The target is the N-acetyltransferase domain-containing protein from Owenweeksia hongkongensis, or possibly one domain of it.

Target sequence: MEFTLNDSHENGLDKFELKQGNKTAAVVKYRKDESTLTVEHTEVMPDFRGTPAGRTIVEKVKSYTDENKLNLKSECSYFSHQLDKISST

Starting minibinder: GEAQREILEDAVDFFPDSEAFKDFVRTLKRNPNISDAGLEAAYKTLLKRERPSGDKALVLEMAYGALMRAKGEERKELIEFLKEKKFQ

A model of the two together, with the target as the first chain:
């Protein structure tokens, strides 16, 4: 099953949504300035808990920041934990 | 598979000193053929004792989801994987 990352700005909320078809699998809420993206919160939707969705959204957000030359910071311990595992491999 | 084992490792990493989590793991070790209903009951007991919030709650829900999605032999293999963690 393939996941895609959407960047949403509805109602003044900056968030990434991990999509599988029409379903939202995970969400990362963030804030951003010209140089830095700071992750504030990570959620995995109930139907996707126990799947790779949580790791996948972290990987895709990391790729997004690399491609856009943004520093990535995290205030979310789940996100930080996953990011550390990705970086140590 | 490997993704589910990583999810279970996350739970071990987030709850290194939790007696409630240790008891949950012990329940699984004693009954590797645990039914869906038994697993749910054990998980509810864990939640009442641990009372997790934020990212800790997420990590536990991910672990529960991994165990619930695994059926029969797959679930047994995940439970055997947990036996090898530092809680034992």
């Amino acid at each position: 099953m393939e996941f895609t990352l959407n960047d949403s700005h509805e109602n003044g909320l900056d968030k990434f949504e991990l999509k599988q078809g029409n379903k939202t699998a995970a969400v990362v809420k963030y804030r951003k300035d010209e140089s830095t993206l700071t992750v504030e919160h990570t959620e995995v939707m109930p139907d996707f808990r126990g799947t790779p969705a949580g790791r996948t959204i972290v990987e895709k957000v990391k790729s997004y920041t690399d491609e856009n030359k943004l520093n990535l910071k995290s205030e979310c311990s789940y996100f930080s934990h996953q990011l550390d595992k990705i970086s140590s491999t | 598979g490997e993704a589910q084992r990583e999810i279970l490792e996350d739970a071990v990493d987030f709850f290194p000193d939790s007696e409630a989590f240790k008891d949950f793991v012990r329940t699984l070790k004693r009954n590797p053929n645990i039914s869906d209903a038994g697993l749910e009951a054990a998980y509810k007991t864990l939640l009442k004792r641990e009372r997790p919030s934020g990212d800790k709650a997420l990590v536990l829900e991910m672990a529960y989801g991994a165990l619930m999605r695994a059926k029969g032999e797959e679930r047994k293999e995940l439970i055997e994987f947990l036996k090898e963690k530092k809680f034992q």

All structures and binding outcomes here come from computed models of the complex, and none has been measured.

The first trial makes the substitutions E61Y and R69I in the binder's fourth helix. E61 forms a salt bridge with target R49, while R69 hydrogen-bonds to the backbone of target D47 and R49 and rests against G50 and T51. The predicted verdict on binding: greatly worsened. The variant cannot be placed on the target with confidence. Tyrosine lacks the charge for the salt bridge and isoleucine has no side-chain hydrogen-bond donor, so either could be responsible.

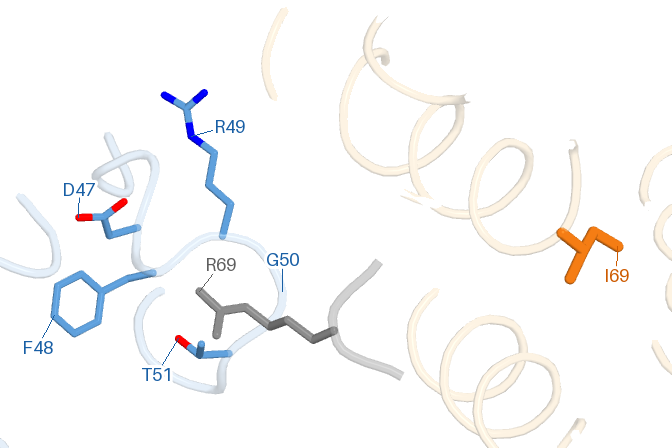
R69I near target D47 to T51, with the variant laid onto the earlier design's pose; in the close-ups, old side chains are gray, new ones orange and target residues blue. These views use one predicted model apiece and draw its polar contacts as dashes; only those that persist from model to model count as bonds in the text.

Trial 2 pairs A3V with D55I. Binder A3, in the first helix, grazes target P52. D55, in the fourth, hydrogen-bonds to the backbone of target S77 and Y78 and to the S77 side chain, and lies against Y78. The takeaway is that predicted binding deteriorates sharply. V3 meets P52 and I55 meets target C76 and Y78, but the hydrogen bonds vanish and binder V59 leaves Y78. The new nonpolar contact probably cannot replace a carboxylate that satisfies the backbone at the start of a target helix.

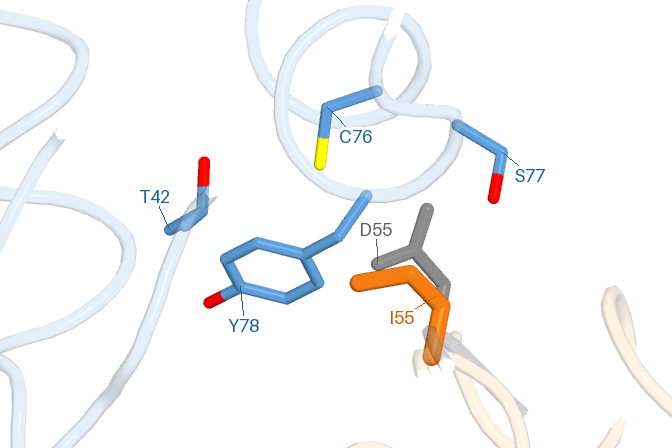
D55I with target T42, C76, S77 and Y78.

Trial 3 combines E6K and G65I. Binder E6 forms a salt bridge with target R55, and G65 only brushes target R49 and G50. Carrying both, the binder is predicted to bind far worse than the running best. K6 sets a positive charge beside R55, I65 presses against R49 and G50, and binder R69 loses its packing against G50 and T51. Target K85 also trades binder D10 for E9 and D13. Charge repulsion, crowding at the target loop or both may be at work.

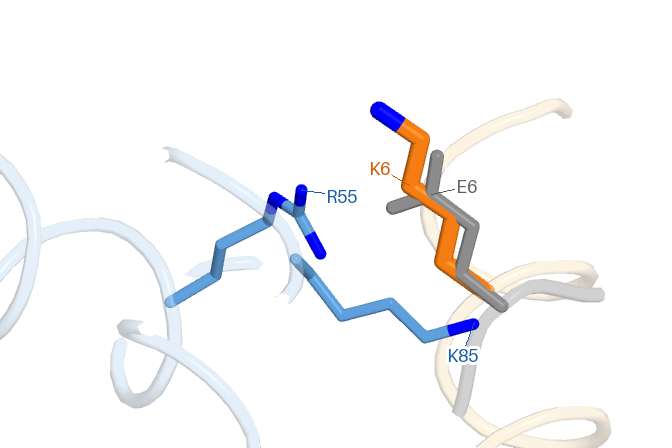
E6K with target R55 and K85.

Trial 4 introduces D55V and E61R, replacing the binder's hydrogen-bond partner for target S77 and Y78 and its salt-bridge partner for target R49. In terms of predicted binding, this is a step backward from the running best. V55 keeps only packing against Y78, and R61 confronts R49 with a like charge. A new backbone hydrogen bond between binder M62 and target G50 apparently does not compensate.

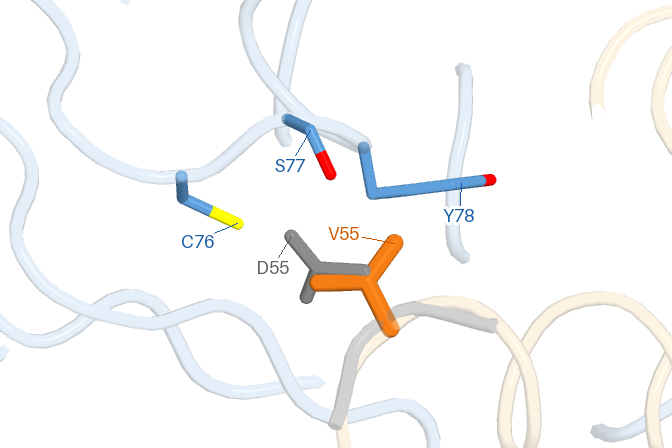
D55V with target C76, S77 and Y78.

Trial 5 joins D13T to D55V. Binder D13 lies against target H81, and D55 holds target S77 and Y78. The computed verdict on binding: much worsened. No reliable bound arrangement emerges. Valine cannot make the hydrogen bonds of D55, though the threonine may add to the loss.

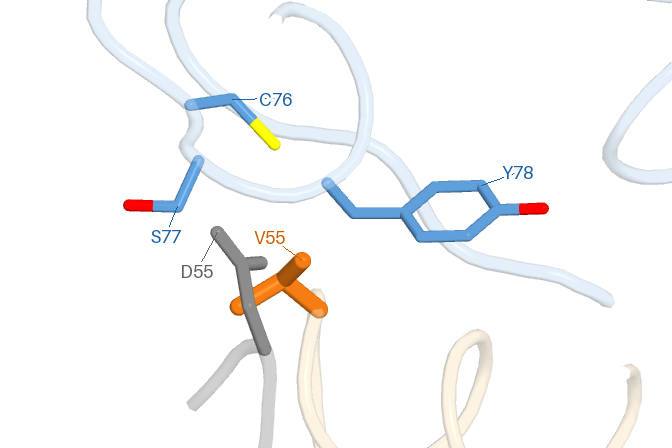
D55V beside target C76, S77 and Y78.

Trial 6 makes D17E and M62N. Binder D17 sits in a loop without lasting target contact, while M62, in the fourth helix, rests on target V44 and R49. Here the takeaway is that predicted binding improves. E17 remains uninvolved, and N62 gives up the methionine's packing for a hydrogen bond to the backbone of target G50. A short amide plausibly suits this loop's exposed backbone, although its effect is not isolated. Both substitutions are carried forward into the new running best.

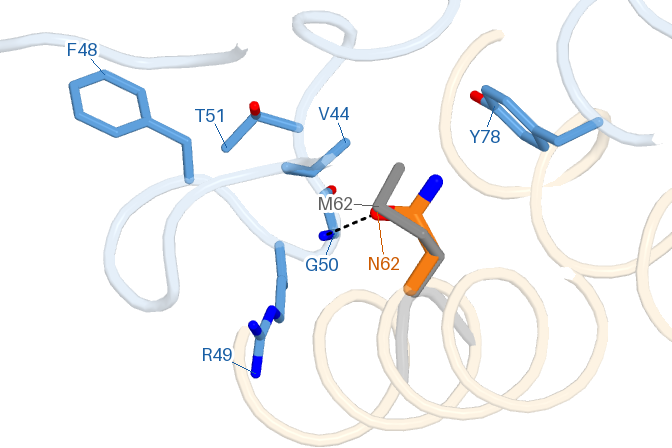
M62N with target V44, F48 to T51 and Y78.

Trial 7 enlarges neighbors on the binder's fourth helix with V59L and A66I. V59 touches target Y78, and A66 just reaches target G50. With these substitutions, the binder is expected to bind far worse than the running best. The model finds no convincing placement, perhaps because one or both sites lack room for a larger side chain.

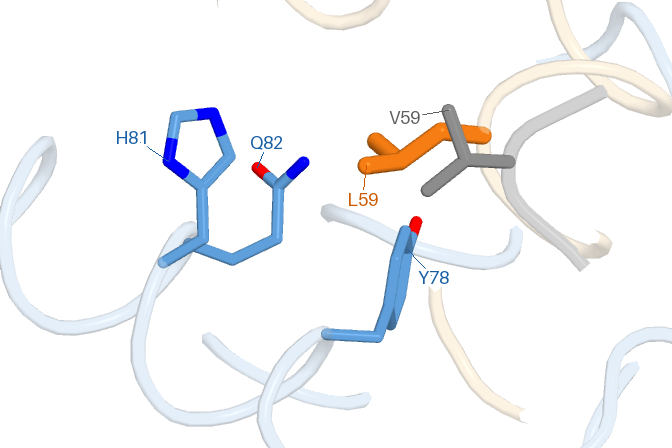
V59L with target Y78, H81 and Q82.

Trial 8 brings F14Y and L58N. Binder F14, in the first helix, lies against target S77 and H81, while L58, in the fourth, nestles among target T42, V44 and Y78. For predicted binding, the pair is a long step backward from the running best. The binder's position becomes uncertain. Each substitution adds a polar group where a hydrocarbon side chain was packed, which may be costly if that group finds no partner.

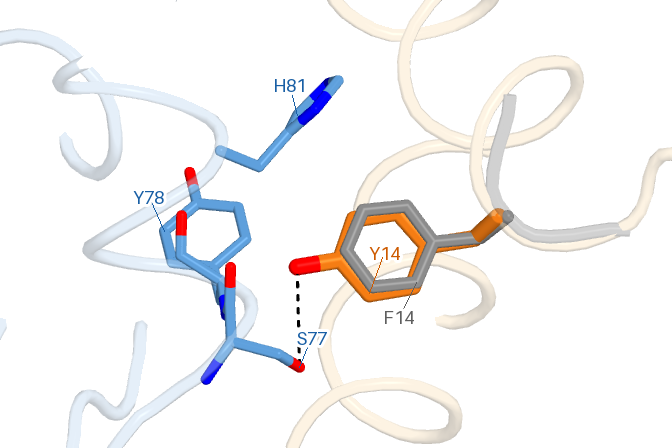
F14Y with target S77, Y78 and H81.

Trial 9 couples I7V with D55V. Binder I7, in the first helix, covers target G50 and T51, and D55 hydrogen-bonds to target S77 and Y78. The verdict on modelled binding: severely worsened. The shorter V7 scarcely reaches the loop, V55 retains only packing against Y78, and binder D10 no longer lies against target H81. Loosening the hold of both helices probably outweighs the contact that binder A3 gains with target P52.

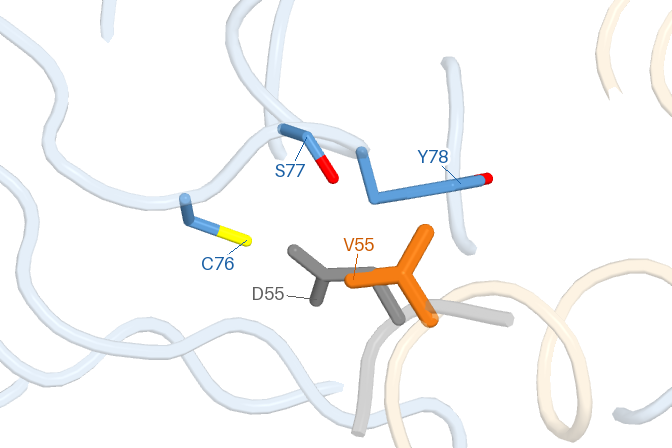
D55V next to target C76, S77 and Y78.

Trial 10 makes D10G and D55N. Binder D10, in the first helix, hydrogen-bonds to target H81 and Q82 and forms a salt bridge with K85; D55 engages target S77 and Y78. The upshot is that predicted binding deteriorates greatly. No dependable complex is obtained. Glycine removes the side chain and tends to destabilize helices, while asparagine keeps aspartate's shape without its charge, and either could matter.

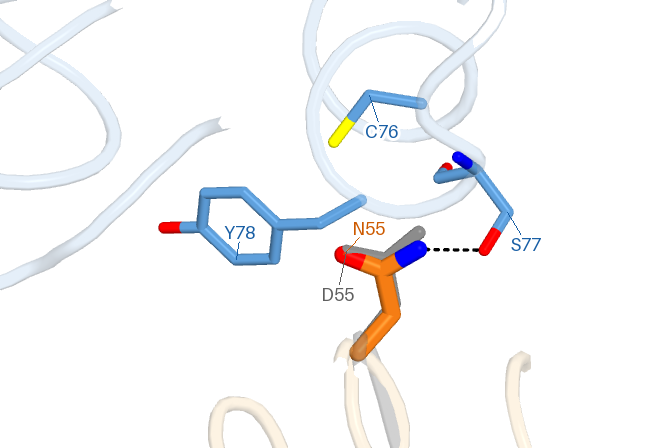
D55N with target C76, S77 and Y78.

Trial 11 tries D10L with D55N, again replacing the binder's partners for target H81, Q82 and K85 and for S77 and Y78. Carrying this pair, the binder is predicted to bind much worse than the running best. Its placement is again unresolved. Leucine favors helices, so helix stability alone seems an unlikely explanation. The missing carboxylates are likelier, but the shared D55N leaves the role of position 10 open.

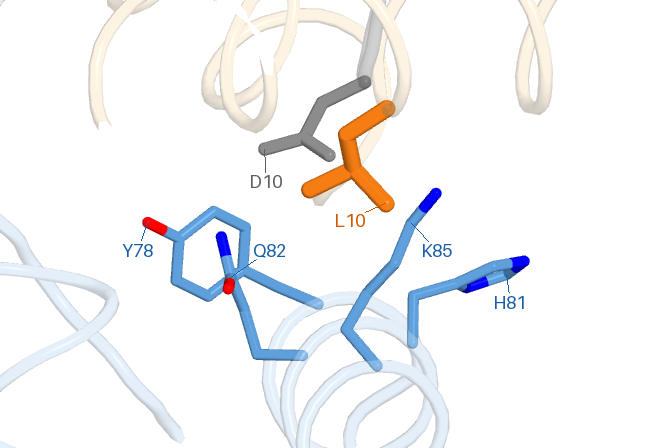
D10L with target Y78, H81, Q82 and K85.

Trial 12 combines F14Q and D55E. Binder F14 rests on target S77 and H81, beside the hydrogen bonds from D55 to S77 and Y78. In predicted binding, the result is a large retreat from the running best. Q14 touches only H81, and E55 meets target C76 without making the aspartate's hydrogen bonds. Binder N62 gains a hydrogen bond to Y78, while D13 loses its bond to H81. Glutamate preserves the charge, suggesting that length also matters at position 55, though the lost aromatic ring may contribute.

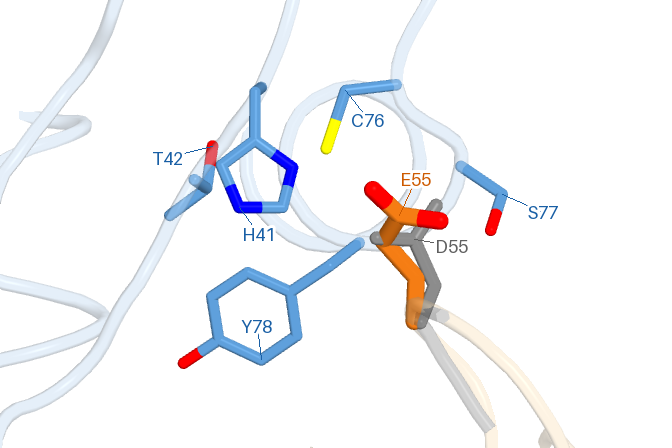
D55E with target H41, T42, C76, S77 and Y78.

Trial 13 introduces A3E and N62L. Binder A3 skims target P52, and N62 hydrogen-bonds to the backbone of target G50. The predicted verdict on binding: worsened. E3 contacts P52, and L62 settles against target V44, R49 and Y78 without the amide's hydrogen bond. Binder I7 and V59 part from target T51 and Y78, respectively. Leucine's resemblance to the original methionine supports a preference for the amide, although A3E could share the responsibility.

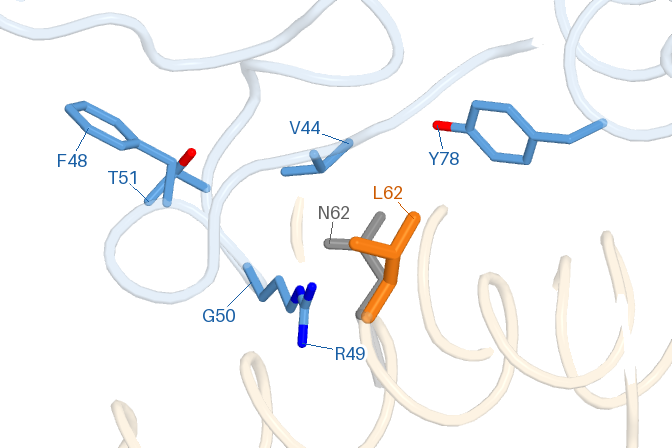
N62L with target V44, F48 to T51 and Y78.

Trial 14 shortens side chains with D10S and V59A. Binder D10 engages target H81, Q82 and K85, and V59 lies against target Y78. The takeaway is that computed binding falls steeply. S10 keeps only the hydrogen bond to Q82, and A59 hardly reaches Y78. Binder E9 takes up K85 and N62 bonds to Y78, but these adjustments seem insufficient. Together with V59L, this hints that valine is about the size that fits.

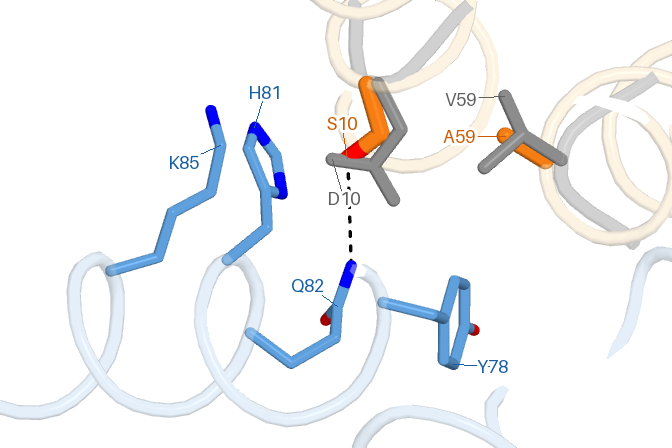
D10S and V59A with target Y78, H81, Q82 and K85.

Trial 15 makes Y43F in the binder's third helix and K86A in its fifth. Neither original residue has persistent contact with the target. Carrying them, the binder is predicted to bind better than the running best. F43 and A86 also stay out of the interface, so the contacts do not explain the gain; an effect on the binder's own fold is possible. Both are carried forward.

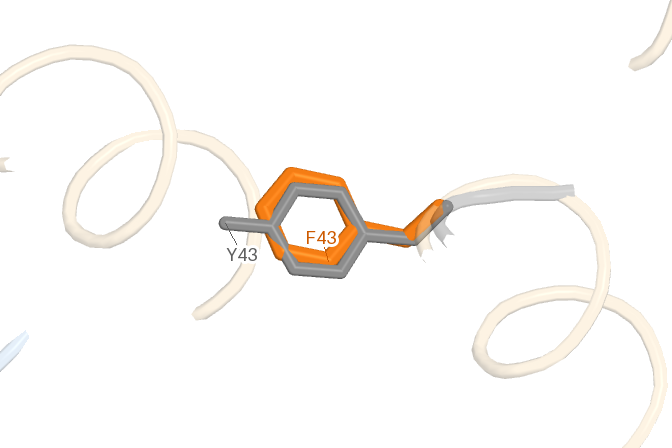
Y43F, with no target residue close enough to be drawn.

Trial 16 pairs G1S with E61D. Binder G1 has no regular target contact, and E61 forms the salt bridge with target R49. In terms of predicted binding, this is neither a clear gain nor a clear loss relative to the running best. S1 remains uninvolved and D61 preserves the salt bridge, although binder Q4 loses its hydrogen bond to the backbone of target G50. The flexible arginine apparently accommodates either acid. Neither substitution is kept.

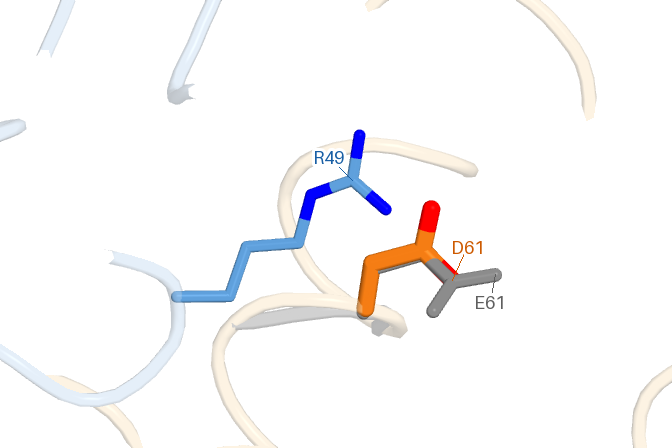
E61D with target R49.

The best design overall is that of trial 15, carrying D17E, Y43F, M62N and K86A. Its interface is modelled with confidence, and it is predicted to bind far better than the starting design.

Final sequence: GEAQREILEDAVDFFPESEAFKDFVRTLKRNPNISDAGLEAAFKTLLKRERPSGDKALVLENAYGALMRAKGEERKELIEFLKEKAFQ

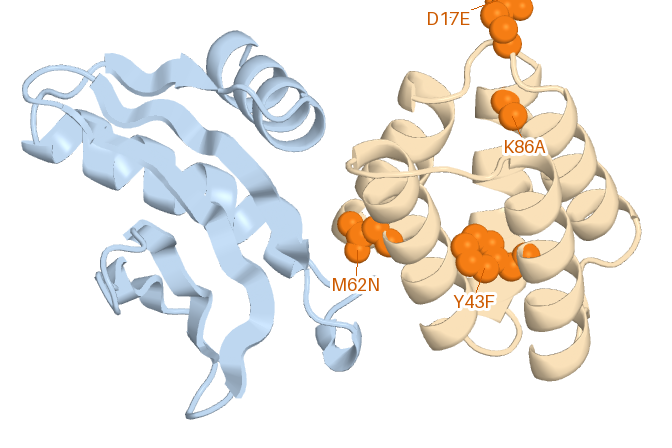
The whole final complex, with the target pale blue, the binder pale orange and side chains that differ from the start as orange spheres.

Because every trial changes a pair of residues, the preferences at single positions remain inferences. The predictions favor a binder whose first and fourth helices offer precisely placed polar groups. Aspartate at binder position 55 is the best supported: it hydrogen-bonds to target S77 and Y78, and every variant replacing it fares worse. Acidic side chains are also favored at 10, facing target H81, Q82 and K85, at 6, facing R55, and at 61, where either glutamate or aspartate serves R49. The target backbone from D47 to G50 is best met by hydrogen-bonding side chains, asparagine at 62 and arginine at 69.

Around these, the models favor closely fitted nonpolar residues: binder I7 on target G50 and T51, F14 on S77 and H81, L58 among T42, V44 and Y78, and V59 on Y78. They disfavor positive charges opposite the target's arginines, added bulk at binder positions 65 and 66, and trading hydrogen bonds to the target backbone for nonpolar contact.